Scientist: This site mixes exposed hydrophobic side chains with charged ones and stretches of open backbone, so a binder has to cover the greasy parts while leaving polar groups with partners. The target is a pyridoxamine 5'-phosphate oxidase N-terminal domain-containing protein from Clostridia.

Its sequence is: MSIILLKKAEDLINKCTAHTRESGLTFDWVMTLTDELGYPSASMISASRADGTNWIAFCTGVSANKPNRIRKDPRACIYLFENKSFTGISLIGKTEIITDLEIKRQMWYDELADHFNGPEDEGLCVLMFKPERYNIFIDYQTIQGEFIK

The starting minibinder, 94 residues long, is: GAAEREQSRKEMLRLALKLAIRALENAPPSERETAKKKILRYFKEQLEEVAAAGIPEDEGDLPGLKEMISFLEENEGASGDELIKKLQEKLAAV

A model of the two together, with the target as the first chain:
């Protein structure tokens, strides 16, 4: 059961990124980080690409709050809610800040142009999130665990 | 139909291959033999769980899990690095 539902969650994640979004889905990603006072602080973010539960990439300003917080504490919770299937995917793991140009080019999508001057913009970074644990509500069931280490 | 079962087999096999590759790549070299055992145990436990849920034997998810387990058993002698390569080659072929 768990691996069947995990497969469904991976398929959904892969449909909820800027490069792969399936029309008709209504979804939101939330990133929760440790703030400057040691509290969890949640905020919206959009995923650029994902490889199921292996990694999820986000793009943001290199000097913004999220990268500043990640530099102090890389631990994060990433939450995806998709309304059509009523699915909640909570992933717990660590985030790496990447400024490598080739990776920025791979993660770039057109909507980022509202804020950045292309993938070469020095103000742009990639947040590469790698899940370690999960808590997923899908098909009205809950699965939770750790990915194999 | 047969096409749907084949697609389900492929999707489950791809997931299983990616989980195994991830576990081996994340393991320090000194722990890769232990990681190989954990991976095989994990998939056997998942197969038992799926079977206990009453999913038909010809359901595509079940064949995908069985194929992954068979592949790991056939390659128990491979080193961790050799197994990663074999898993990557199989994933590319699915």
């Amino acid at each position: 059961m768990s691996i069947i539902l995990l497969k469904k969650a991976e398929d959904l994640i892969n449909k909820c990124t800027a490069h792969t979004r399936e029309s008709g889905l209504t979804f939101d990603w939330v990133m929760t980080l440790t703030d400057e006072l040691g509290y969890p602080s949640a905020s919206m973010i959009s995923a650029s690409r994902a490889d199921g539960t292996n990694w999820i990439a986000f793009c943001t300003g290199v000097s913004a709050n999220k990268p500043n917080r990640i530099r102090k504490d890389p631990r994060a919770c990433i939450y995806l809610f998709e309304n059509k299937s009523f699915t909640g995917i909570s992933l717990i793991g660590k985030t790496e800040i990447i400024t490598d140009l080739e990776i920025k080019r791979q993660m770039w999508y057109d909507e980022l142009a509202d804020h950045f001057n292309g993938p070469e913009d020095e103000g742009l970074c990639v947040l590469m999130f790698k899940p370690e644990r999960y808590n997923i509500f899908i098909d009205y069931q809950t699965i939770q665990g750790e990915f194999i280490k | 139909g047969a096409a749907e079962r084949e697609q389900s087999r492929k999707e489950m096999l791809r997931l299983a291959l990616k989980l195994a590759i991830r576990a081996l790549e994340n393991a320090p070299p000194s722990e890769r033999e232990t990681a190989k055992k954990k991976i095989l145990r994990y998939f056997k436990e998942q197969l038992e769980e799926v079977a206990a849920a009453g999913i038909p034997e010809d359901e595509g998810d079940l064949p995908g899990l069985k194929e992954m387990i068979s592949f790991l058993e056939e390659n128990e002698g491979a080193s961790g690095d050799e197994l990663i390569k074999k898993l990557q080659e199989k994933l590319a072929a699915v």

Colleague: The binder's helices meet the target's first helix, around I3, I4 and K7, and its tail, at F147 and I148. All structures and binding effects here, however plausible, are computed rather than measured.

Scientist: Call the best design at any point the baseline. What comes of R22V in helix 1, with K38W and Q46M in helix 2?

Colleague: Predicted affinity is far lower. Binder R22 hydrogen-bonds to the target's N54 and T53 backbone, and binder Q46 to the target's I3 backbone. Valine and methionine cannot replace those bonds, but the mutant has no reliable pose, and the three swaps cannot be separated here.

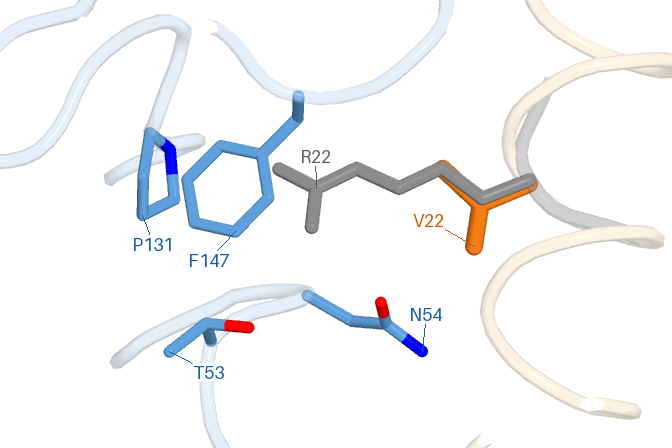
R22V laid onto the baseline's pose, with the old side chain gray, the new one orange, and target T53, N54, P131 and F147 blue. Each close-up shows one of several predicted models, with close polar atoms joined by dashes; some don't hold up in repeat predictions, and the text doesn't count them.

Scientist: How about L15Y and L19Y in helix 1, plus Q46R?

Colleague: Predicted affinity is about the same, so the baseline stays. Binder Y15 adds contact with target I3, Y19 shifts from target F147 to I148, and R46 loses the backbone bond. Binder R22 gains salt bridges to target E10 and D51 but lets go of T53 and F147. Gains and losses may cancel.

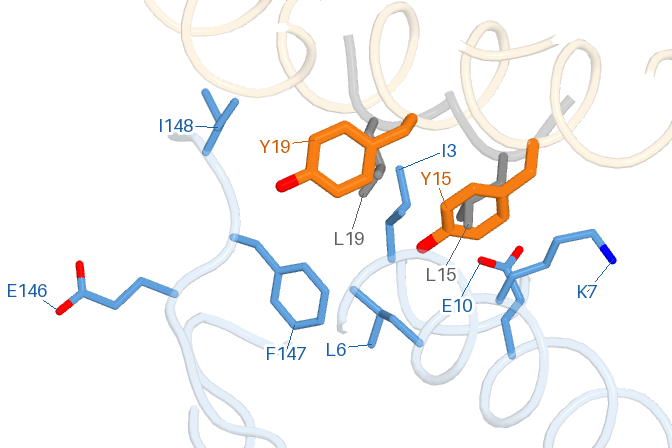
L15Y and L19Y near target I3, K7, E10, F147 and I148.

Scientist: And V50Y, in helix 2?

Colleague: That lowers predicted affinity. Tyrosine keeps valine's contact with target I4 and adds a hydrogen bond to target S2, but binder L65 loses target I3. The larger ring perhaps disturbs the neighboring packing.

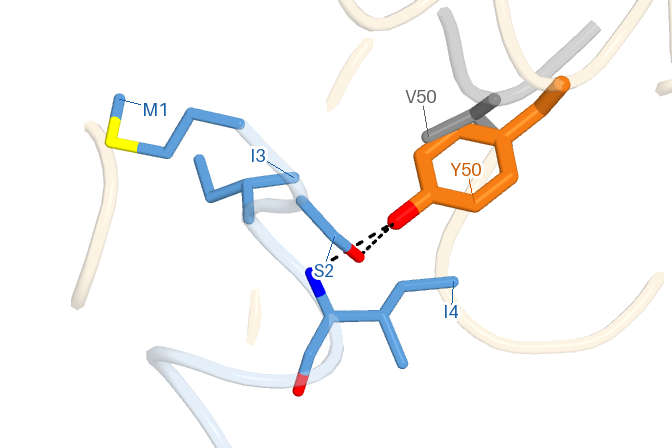
V50Y with target M1, S2, I3 and I4.

Scientist: What does N26D do in helix 1?

Colleague: Predicted affinity is higher, and this mutant becomes the baseline. Neither side chain touches the target steadily, and binder R22 merely stops resting against target N54, so the contacts don't explain the gain.

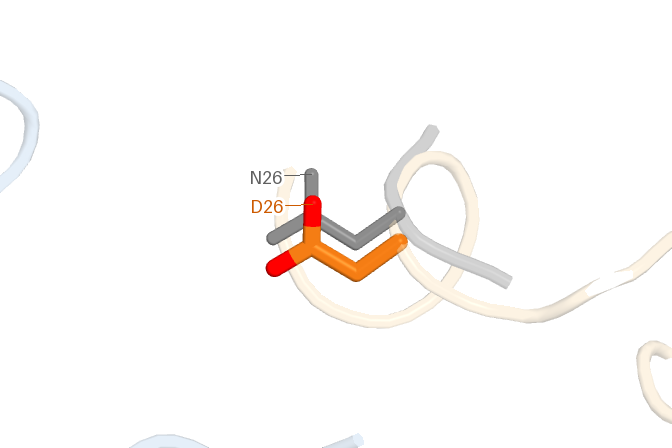
N26D, with no target residue near enough to draw.

Scientist: Then A35I, in helix 2?

Colleague: It gives higher predicted affinity and is kept alongside N26D. Alanine makes no lasting contact, whereas isoleucine reaches target K149, and binder K38 gains a hydrogen bond to that residue's backbone. The longer side chain probably helps hold the target's tail.

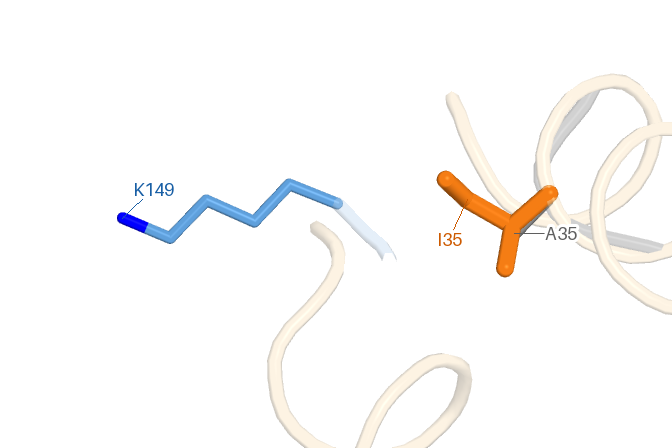
A35I beside target K149.

Scientist: Suppose S8T and R22T in helix 1 come with E49H in helix 2.

Colleague: Predicted affinity is much lower, and the mutant cannot be placed with confidence. Binder S8 only grazes target K7, but R22 bonds to the target backbone at T53 and P131, and E49 at M1 and S2. Losing those anchors could explain it, though no single swap is isolated.

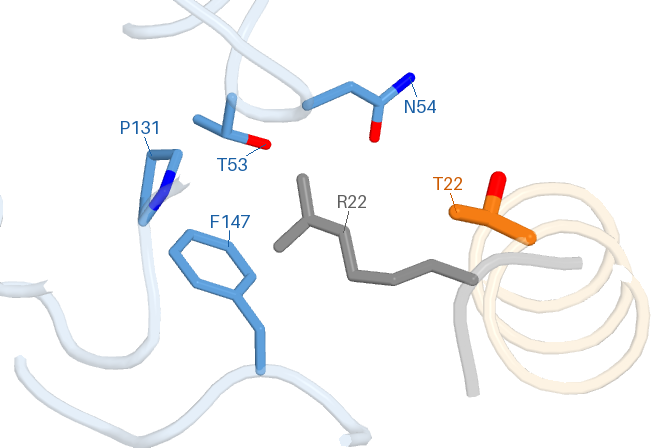
R22T with target T53, N54, P131 and F147.

Scientist: What about L15K alone?

Colleague: Here predicted affinity is far lower. Binder L15 lies against target I3 and K7, and no dependable pose emerges with lysine. A positive charge probably sits poorly between a hydrophobic side chain and another lysine.

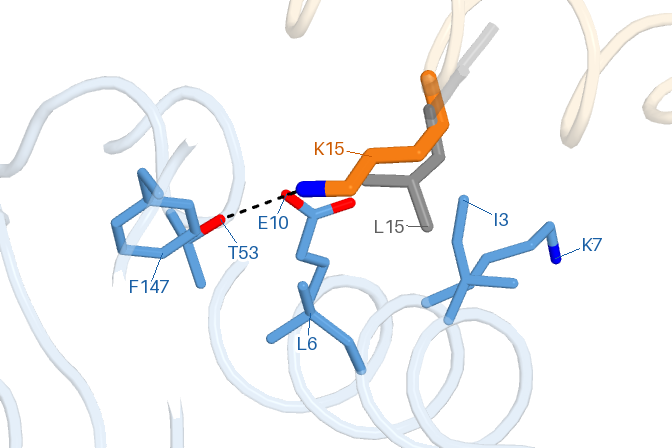
L15K near target I3, L6, K7 and E10.

Scientist: And the opposite charge, L15D?

Colleague: Much lower predicted affinity again, with the binding geometry uncertain. Aspartate might in principle pair with target K7, but it is short and cannot cover target I3 as leucine does. With both charges disfavored, the position seems to need nonpolar surface.

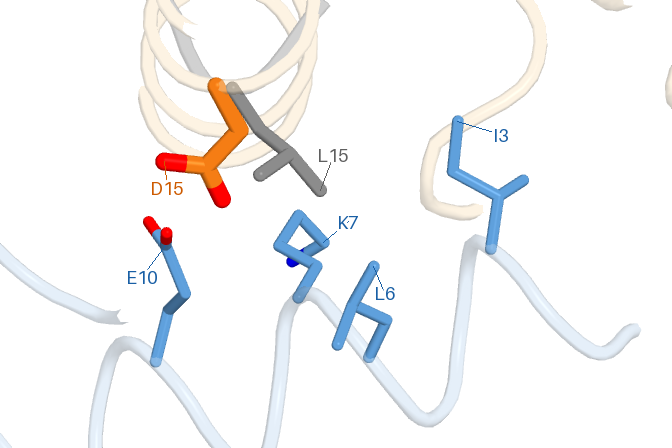
L15D laid onto the baseline's pose, with target I3, L6, K7 and E10.

Scientist: How does F43Y fare, in helix 2?

Colleague: Its predicted affinity is lower. Both rings touch target I3, so the contacts offer no explanation. One possibility is that the added hydroxyl is partly buried without a partner.

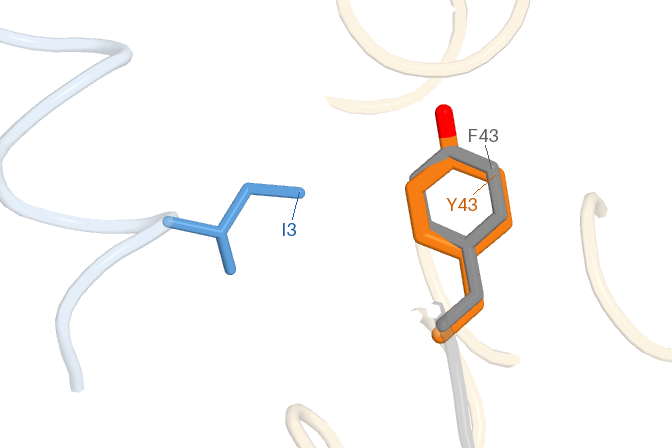
F43Y beside target I3.

Scientist: What happens with M12F, in helix 1?

Colleague: The swap sharply lowers predicted affinity. Binder M12 fits against target I3, I4 and K7, while the mutant has no trustworthy pose. A rigid ring may not fit where a flexible chain does, even though both are hydrophobic.

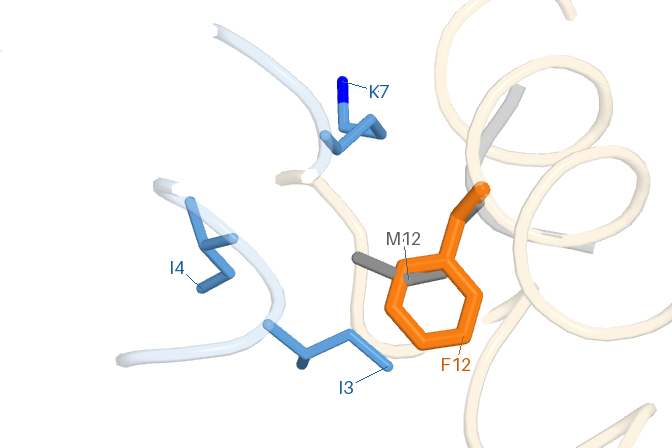
M12F laid onto the baseline's pose, with target I3, I4 and K7.

Scientist: And A23M, in the same helix?

Colleague: Predicted affinity comes out far lower. Methionine keeps alanine's contact with target I148 and adds K149. However, binder R22 and K38 lose their backbone bonds to target P131 and K149, and binder I39 leaves target I148. The extra bulk seems to push the tail out of place.

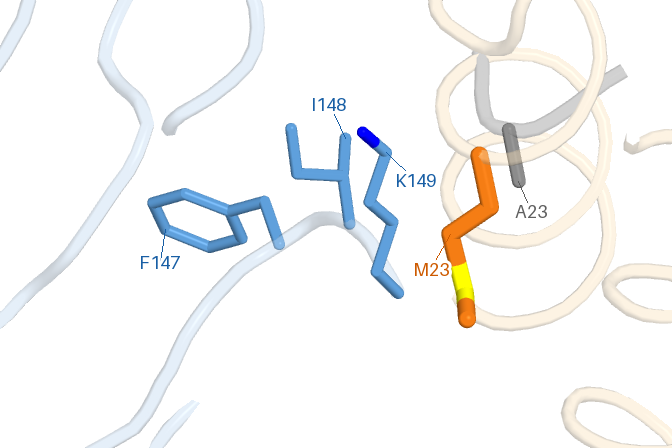
A23M with target F147, I148 and K149.

Scientist: What does K38W do by itself?

Colleague: It leaves predicted affinity much lower. Tryptophan leans on target I148 but gives up lysine's bond to the K149 backbone. Binder I39 also loses target I148, and binder E49 its bond to the target's S2 backbone. The ring apparently cannot repay those losses, and it may have contributed to the earlier triple mutant's decline.

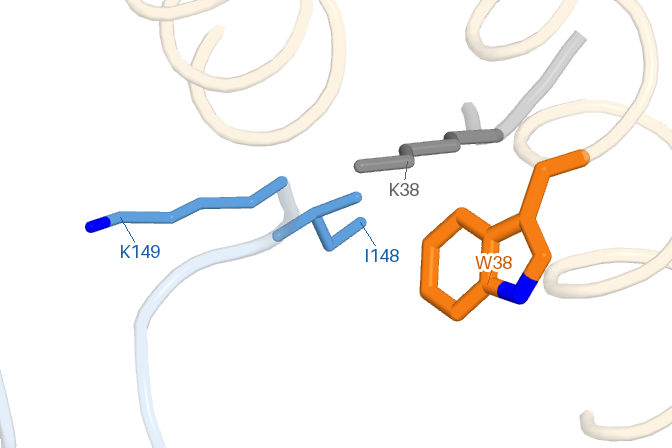
K38W with target I148 and K149.

Scientist: Consider Q46S, with D58Y in a loop and P63T in helix 3.

Colleague: Predicted affinity is higher, so all three join the baseline. Binder S46 still touches target I3, though without glutamine's backbone bond, and binder Y42 now reaches I3 too. Binder Y58 covers target M1 and I4, where aspartate has no steady contact. Position 63 has no steady contact either way. The added hydrophobic packing is a plausible cause, but the credit belongs to the set.

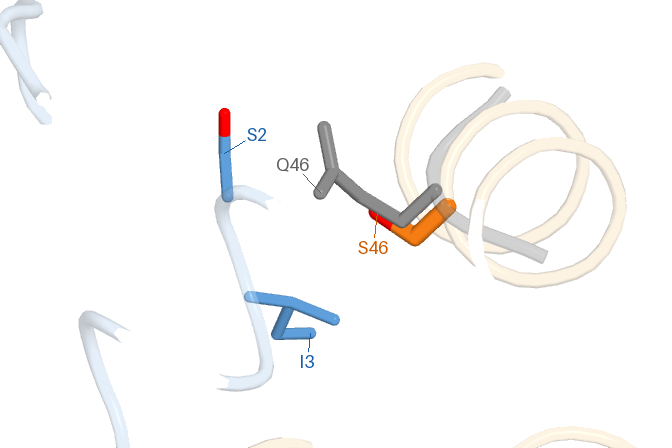
Q46S with target S2 and I3.

Scientist: How about F43L?

Colleague: Predicted affinity is essentially unchanged, and the swap is not kept. Leucine only brushes target I3, which phenylalanine rests against. Meanwhile binder L15 picks up target I3 and binder I35 picks up target I148, while binder K18 loses its salt bridge to target E10. The new packing may make up for the smaller side chain.

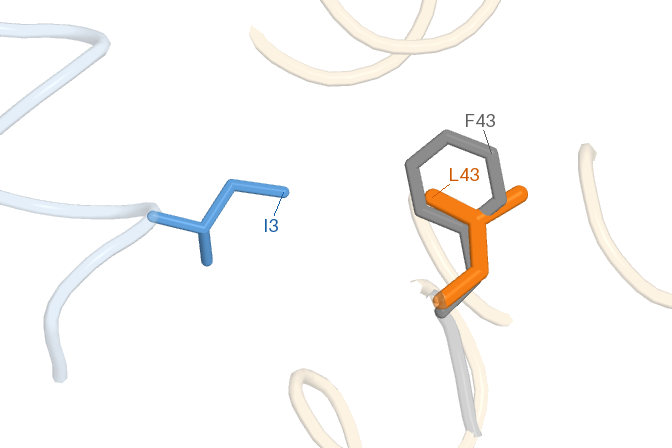
F43L beside target I3.

Scientist: And M12L, with R41E and Y42F in helix 2?

Colleague: That mutant has lower predicted affinity. Binder L12 keeps methionine's contacts with target I3 and K7, and position 41 has no lasting contact before or after. Binder F42 holds target I148 but loses I3. That loss may matter, although the charge reversal or leucine's shape could too.

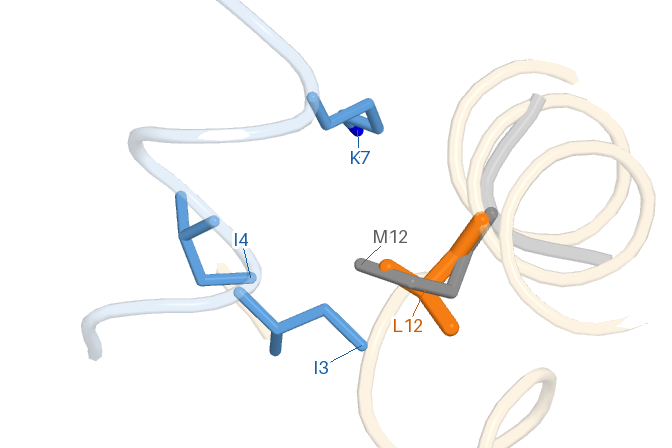
M12L with target I3, I4 and K7.

Scientist: Which design is best overall?

Colleague: The one carrying N26D, A35I, Q46S, D58Y and P63T. Its predicted affinity is far higher than the starting design's, and its interface is modelled with confidence.

Its sequence is: GAAEREQSRKEMLRLALKLAIRALEDAPPSERETIKKKILRYFKESLEEVAAAGIPEYEGDLTGLKEMISFLEENEGASGDELIKKLQEKLAAV

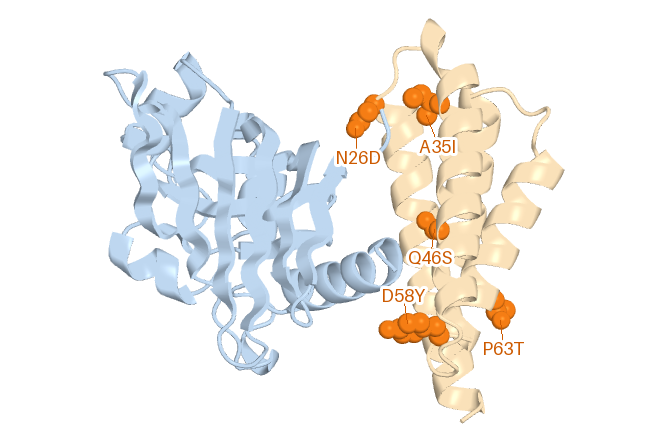
The whole final complex, with the target pale blue, the binder pale orange, and side chains that differ from the start as orange spheres.

Scientist: So what does this target want from a binder?

Colleague: The predictions favor two well-fitted hydrophobic patches. Around target M1, I3, I4 and the stem of K7, they favor flexible M12, uncharged L15 and compact V50 on the binder, with phenylalanine or leucine at 43, and Y58 as part of its set of swaps. At the target's tail, they favor small A23 and larger I35, supported by binder L19 and I39. Binder Y42 spans both patches.

Polar anchors surround these. Binder R22, K38 and E49 bond to the target's backbone, which seems to call for long polar side chains, though only K38 is swapped alone. Binder K18 pairs with target E10 and D51, and binder E11 and D61 with target K7. Aspartate at binder position 26 is favored for no evident reason.

The predictions argue against a charge at binder position 15, extra bulk at 12, 23, 38 or 50, a hydroxyl on the ring at 43, and probably a short side chain at 22. They favor new contacts that leave the neighboring packing and the tail's backbone bond in place.